The target, an actinomycete CO dehydrogenase flavoprotein C-terminal domain-containing protein: MRDRQSYQFALASAAVALDIVAGTIRGARVAVGGVATVPWRLPAVERELQGRPIDAGLFRRAGELSVAGAQPLRENGFKVELLQRTVERQLATVAAMP

The starting design, a 64-residue minibinder: PRRRWRVAIETIVPNPDGPGFGDIEREEIPVVDIDLDDEEEEDKLLKLAEKYQEQVLRRFLREQ

A model of the two together, with the target as the first chain:
């Protein structure tokens, strides 16, 4: 590390894809990762979304599920909370896309 | 008809001027026909996510 600013890189990333038919999520793909990691899919989150109507409570639960299996190191604890909120927000954003 | 996917990729970068979440960089991918039962198509989505993360990081480093 050249200096402490290397710890200020992007902290969280999420990729979300939804297939929505008549207000119901027919298909979902959710992947998360940090800058230094390859993104990975979250099949438990995808299963929770499948077949359900668009709903803010559902997206909050999906966010909680997205981090349920995480084993955070000390610095990853901050990223875990960030990822949970990012997933929740991003699901709502994607569901509202035209 | 084939599935139409609505796709978004977001990366959160630190806000150097204050506490809390930093700026959110978002790339909105147009609705496309993707067969997510096809591993090759699924892999393309993950690669796009990784590529976008790298682009956001490189922009952030240049602006320091």
């Amino acid at each position: 590390m050249r200096d402490r600013q290397s710890y200020q890189f992007a902290l969280a990333s999420a990729a979300v894809a939804l297939d929505i038919v008549a207000g119901t999520i027919r298909g979902a793909r959710v992947a998360v990762g940090g800058v230094a990691t390859v993104p990975w899919r979250l099949p438990a989150v995808e299963r929770e979304l499948q077949g359900r109507p668009i709903d803010a409570g559902l997206f909050r639960r999906a966010g909680e599920l997205s981090v349920a299996g995480a084993q955070p190191l000390r610095e990853n604890g901050f990223k875990v909370e960030l990822l949970q909120r990012t997933v929740e927000r991003q699901l709502a954003t994607v569901a509202a896309m035209p | 008809p084939r599935r139409r996917w609505r796709v978004a990729i977001e990366t959160i970068v630190p806000n150097p001027d204050g506490p809390g979440f930093g700026d959110i960089e978002r790339e909105e991918i147009p609705v496309v026909d993707i067969d997510l039962d096809d591993e090759e198509e699924e892999d393309k989505l993950l690669k796009l996510a990784e590529k976008y993360q790298e682009q956001v990081l490189r922009r952030f480093l240049r602006e320091q």

The site is the edge of a target β-strand, running from Ala10 to Ile20. The binder lays its own strand alongside, making backbone hydrogen bonds with target Ala12, Ala14, Val16 and Leu18. Side chains on one face of this shared sheet meet the target helix carrying Leu82, Thr86, Arg89 and Gln90. On the other face, the binder's helix approaches target Ser13, Pro39 and Arg41.

Each mutant is made from the best design so far, called the template, and compared with it. All structures and outcomes here are computed predictions about the interface, with nothing measured.

Provided F60Y is present, the binder's hold on the target is predicted to stay about the same. Phe60, on the binder's helix, has no lasting contact with the target, and tyrosine only grazes target Tyr7 and Phe9. The added hydroxyl seems to find little to do, and the starting design remains the template.

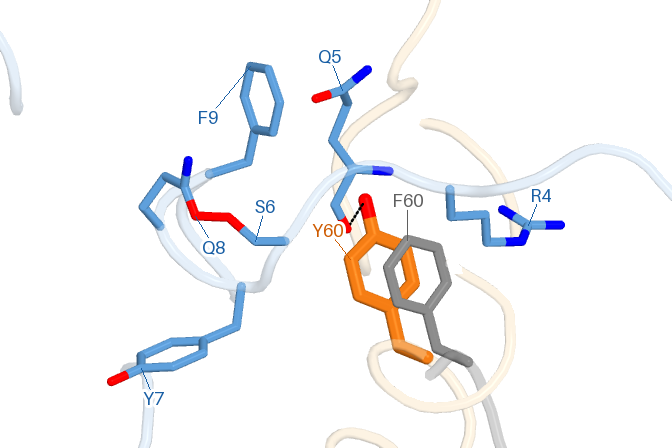
F60Y near target Tyr7, Gln8 and Phe9, with the old side chain gray, the new one orange and target residues blue. Dashes in these pictures mark polar contacts in a single prediction; a bond that most other predictions lack is treated as absent in the text.

After E10Y, predicted binding deteriorates. Glu10, midway along the binder's strand, hydrogen-bonds through its backbone to target Ser13 and Ala14, lies against Gln90 and forms a salt bridge with Arg89. Tyrosine cannot supply that charge pairing, which may be the cost, but this mutant's placement is too uncertain to read its contacts. The change is dropped.

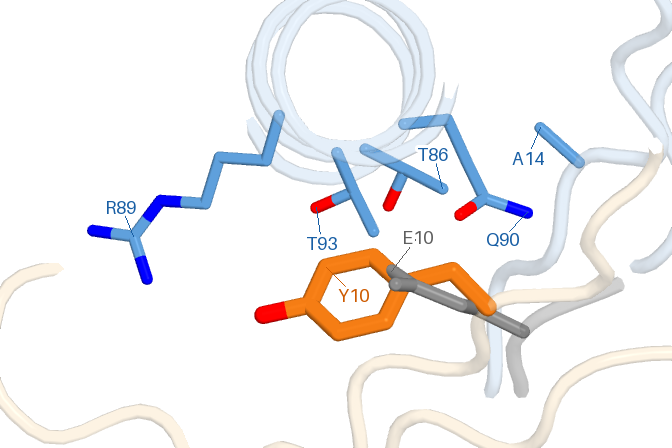
E10Y with target Ala14, Thr86, Arg89 and Gln90.

I12V gives essentially no change in modelled binding. Binder Ile12 pairs with the backbone of target Ala12 and rests against Ala12, Leu82 and Thr86. Valine keeps the pairing and both helix contacts, so a smaller β-branched residue appears adequate. The template keeps isoleucine.

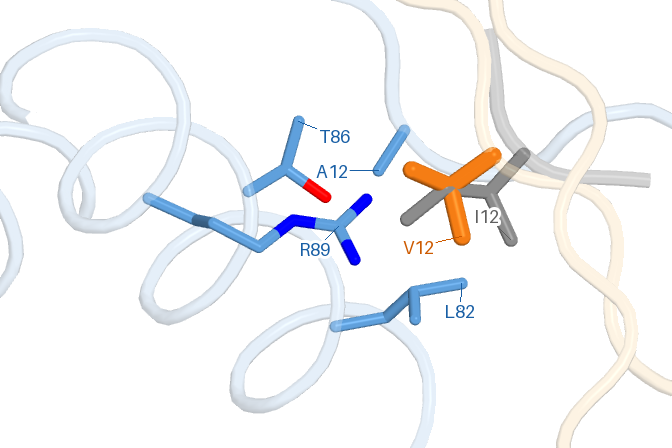
I12V with target Ala12, Leu82 and Thr86.

In this binder, R6K with E50R does not appreciably alter predicted binding. Lys6 preserves the backbone pairing with target Leu18, giving up arginine's contact with Ile20 while adding a hydrogen bond to the Met97 backbone. On the binder's helix, Arg50 touches target Val38 where glutamate touched Pro39. These look like even trades, and neither is kept.

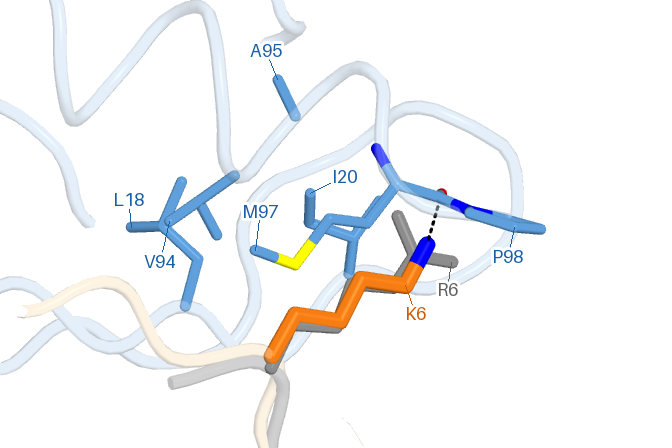
R6K with target Leu18, Ile20 and Met97.

Provided A49Q and E50R are both present, the binder's hold is expected to tighten. Binder Ala49 scarcely reaches target Ala15 and Pro39. Glutamine spans the gap, fitting against Ala15, Ala31 and Pro39 and hydrogen-bonding to both the side chain and backbone of target Ser13. Binder Arg50 meets target Pro39, as glutamate did. A long side chain with a polar tip plausibly suits this patch of small residues, although neither change is tested alone. Both enter the template.

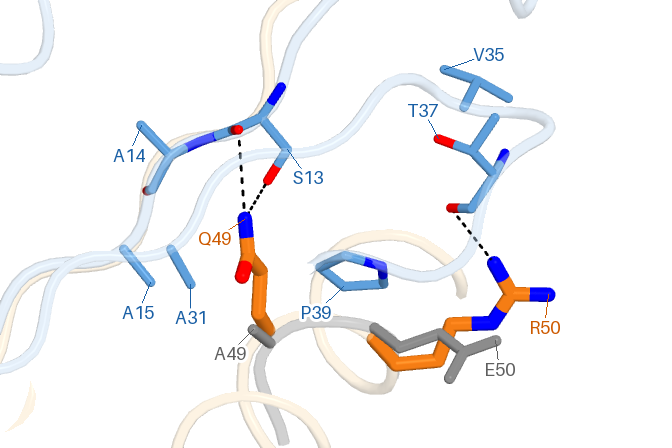
A49Q and E50R with target Ser13, Ala15, Ala31 and Pro39.

After P14V, computed binding remains comparable. Pro14, toward the end of the binder's strand, only brushes target Leu11. Valine, which has the backbone NH that proline lacks, pairs with target Ala10 and reaches Phe78. The contacts do not explain why this brings no clear gain, and the template is unchanged.

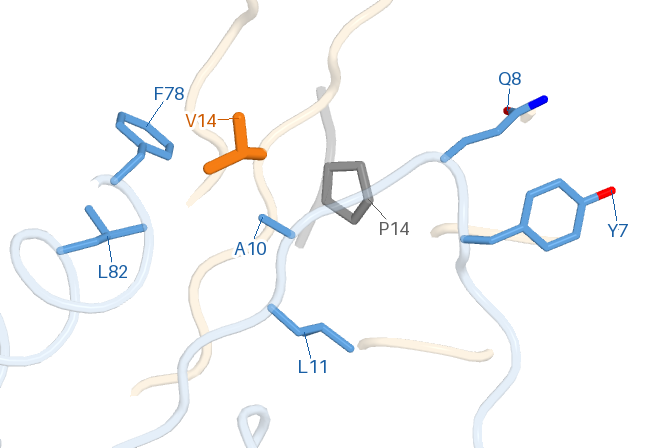
P14V with target Ala10, Leu11 and Phe78.

R26L with E42D brings no real change in predicted binding. Leucine in the binder's loop removes a positive charge close to target Arg89 but hardly touches that residue. On the binder's helix, Glu42 has only a glancing contact with target Arg41, and the shorter aspartate has no stable partner. Neither change is carried forward.

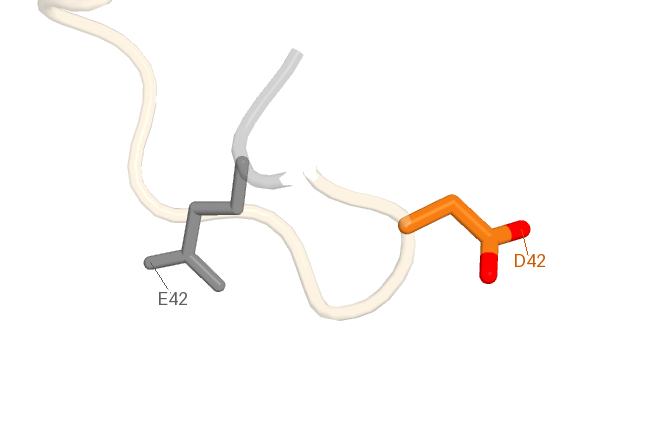
E42D, with the old binder laid onto the new pose and no target residue close enough to be drawn.

In this binder, A8E leaves expected binding about where it was. Binder Ala8 uses its backbone to hydrogen-bond with target Val16 and Gln90. Glutamate keeps those bonds and adds a contact with target Thr93, which apparently matters little beside the backbone pairing. Alanine stays.

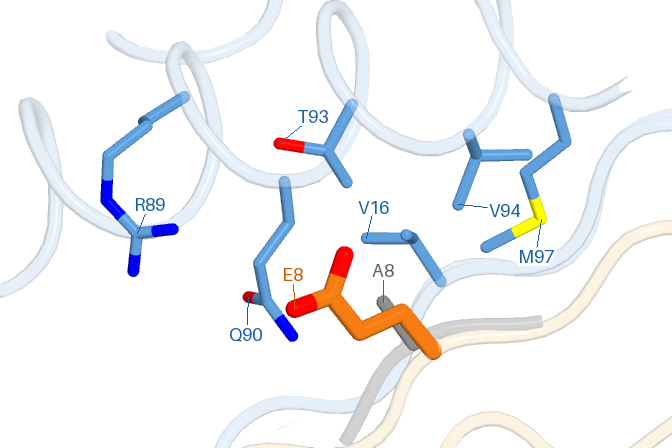
A8E with target Val16, Gln90 and Thr93.

With Q49I and Q53T present, the binder's hold is predicted to loosen. Ile49 still touches target Ala15, but loses glutamine's hydrogen bonds to Ser13 and its contacts with Ala31 and Pro39. Binder Gln53 also lay against target Ser13, whereas threonine meets Val35. Withdrawing both side chains from the serine is a likely cause, though their shares cannot be separated. Both glutamines stay.

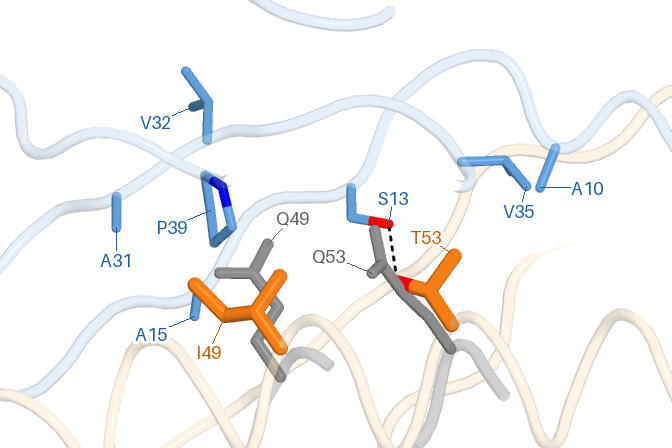
Q49I and Q53T with target Ser13, Ala15, Val35 and Pro39.

After R6K and Q49H, modelled binding remains comparable. Binder Lys6 again bonds to the backbone of target Met97, while losing Ile20 and Val94. Binder His49 retains a hydrogen bond to target Ser13 and the contacts with Ala15, Ala31 and Pro39, and also touches Ala14 and Val32. Set beside the isoleucine mutant, this suggests that position 49 benefits from combining bulk with a hydrogen-bonding group. The template is unchanged.

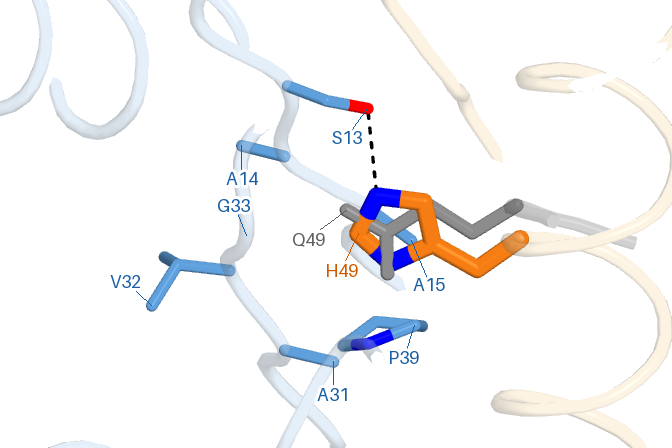
Q49H with target Ser13, Ala15, Ala31 and Pro39.

E42V makes a better binder in the prediction. Where Glu42 only skimmed target Arg41, valine settles against both Arg29 and Arg41, and binder Glu39 now forms a salt bridge with Arg41. An acid might seem the natural partner for these residues, but arginine also has a hydrocarbon stem. Valine may exploit those stems while its neighbor pairs with the charge. The change joins the template.

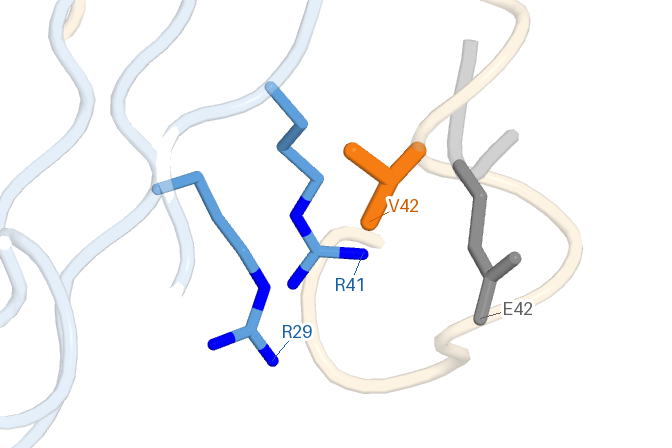
E42V with target Arg29 and Arg41.

In this updated binder, E10Y reduces predicted binding. This time the contacts can be read: Tyr10 keeps the backbone pairing with target Ala14 and lies against Thr86 and Gln90, but the salt bridge to Arg89 is gone. In this setting the ring's packing apparently fails to repay that loss, and the change is dropped.

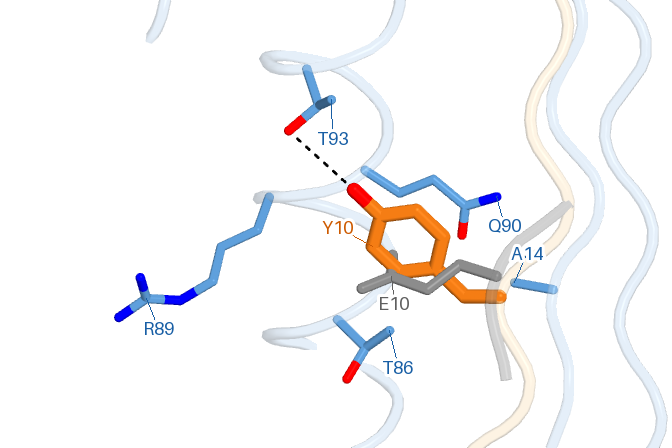
E10Y beside target Thr86, Arg89, Gln90 and Thr93.

Provided A8M is present, the binder's hold is expected to stay much the same. Methionine keeps alanine's backbone bonds and extends onto target Gln90, Thr93 and Val94, while binder Phe21 and Leu46 lose touch with target Phe78 and Pro39, respectively. As with glutamate, extra reach at position 8 brings no net benefit, and the template keeps alanine.

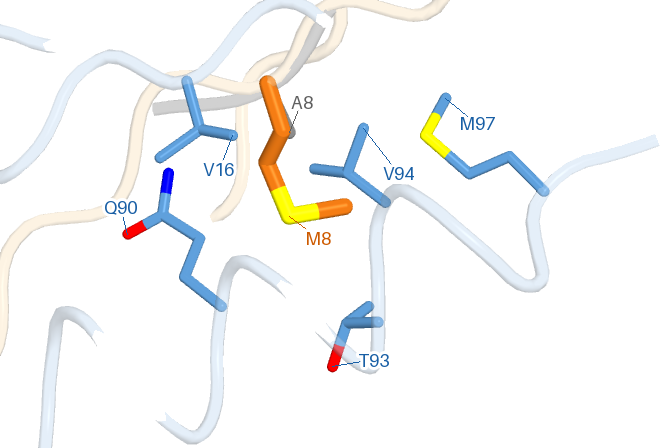
A8M with target Val16, Gln90, Thr93 and Val94.

After E10Y and P14V together, predicted binding improves. Tyr10 again trades the salt bridge with target Arg89 for a seat against Thr86 and Gln90. Binder Pro14 touched target Tyr7 and Ala10, whereas valine pairs with the Ala10 backbone and meets Phe78 and Leu82. Nearby, binder Val13 and Leu57 gain target Phe9 and binder Pro16 gains Phe78, although binder Phe21 loses Phe78 and Leu82.

E10Y alone fared worse on this same template, so adding P14V is what reverses the outcome. Yet P14V alone made little difference on an earlier template. The longer strand pairing may seat the binder in a way that suits tyrosine, but without P14V alone on this template, we cannot tell whether tyrosine helps. Both changes are carried forward.

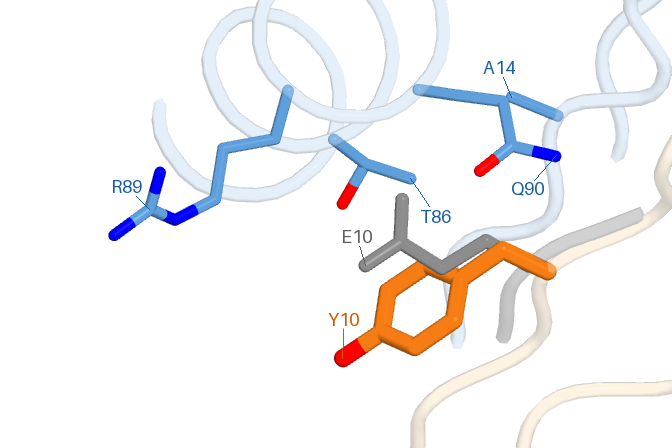
E10Y among target Ala14, Thr86, Arg89 and Gln90.

I9E yields a far worse binder in the prediction. Ile9 sits in the middle of the binder's strand, against target Ala15. The glutamate mutant cannot be placed reliably, so its contacts are unknown. A reasonable inference is that burying a charge against a methyl group, with no partner to replace water, disrupts the interface. Isoleucine stays.

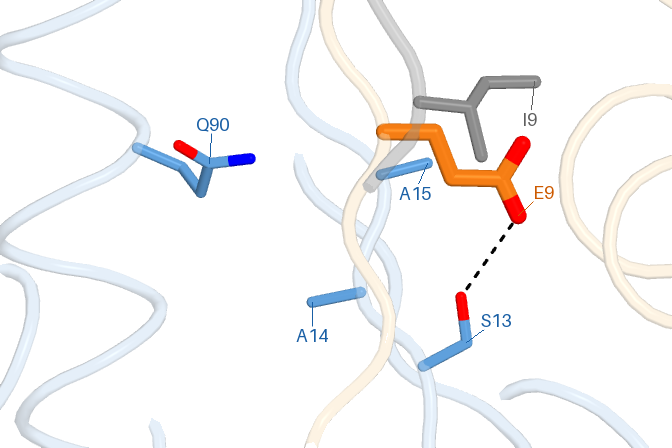
I9E with target Ser13, Ala14 and Ala15.

In this binder, I9V with L46F reduces computed binding. Val9 still touches target Ala15. Phe46, on the binder's helix, keeps leucine's contacts with target Ala31, Pro39 and Arg41 and adds Ala15 and Val30. However, binder Val42 loses target Arg41, and binder Gln49 loses both Ala31 and its bond to the Ser13 backbone. The ring may crowd its neighbors, or the smaller valine may fill its space less well. Neither change is kept.

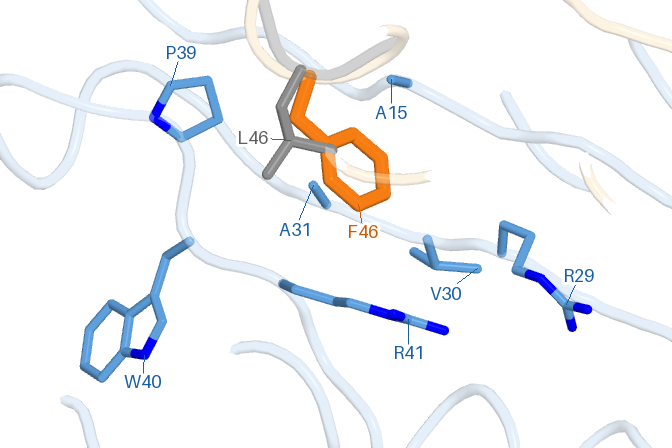
L46F with target Ala15, Val30, Ala31, Pro39 and Arg41.

The best design overall therefore carries E10Y, P14V, E42V, A49Q and E50R. It is predicted to bind far better than the starting design, and its interface is modelled with confidence.

Its sequence: PRRRWRVAIYTIVVNPDGPGFGDIEREEIPVVDIDLDDEEEVDKLLKLQRKYQEQVLRRFLREQ

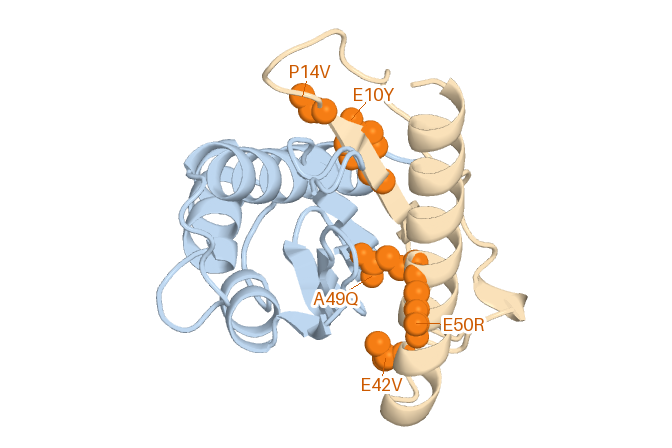
The whole final complex, with the target pale blue, the binder pale orange and the side chains that differ from the start as orange spheres.

Against this target, the predictions favor a binder strand whose positions 6, 8, 10, 12 and 14 pair with the target backbone from Leu18 to Ala10. Side chains at 6, 8 and 12 tolerate the substitutions tried, while position 9 does best with hydrophobic isoleucine over target Ala15. Valine at 14, offering a backbone NH and a nonpolar side chain for target Phe78 and Leu82, is favored in combination with Tyr10. At the other end, binder Trp5 lies across the target sheet and binder Arg3 pairs with target Asp19, though neither was varied.

On the binder's helix, the predictions favor a sizeable hydrogen-bonding residue at 49, glutamine or histidine, directed at target Ser13, with binder Gln53 alongside. They also favor a compact nonpolar residue at 42 against target Arg29 and Arg41, with binder Glu39 supplying the opposite charge. They disfavor an acid at 9, tyrosine at 10 while proline remains at 14, β-branched replacements at 49 and 53 together, and a larger ring at 46 combined with a smaller residue at 9.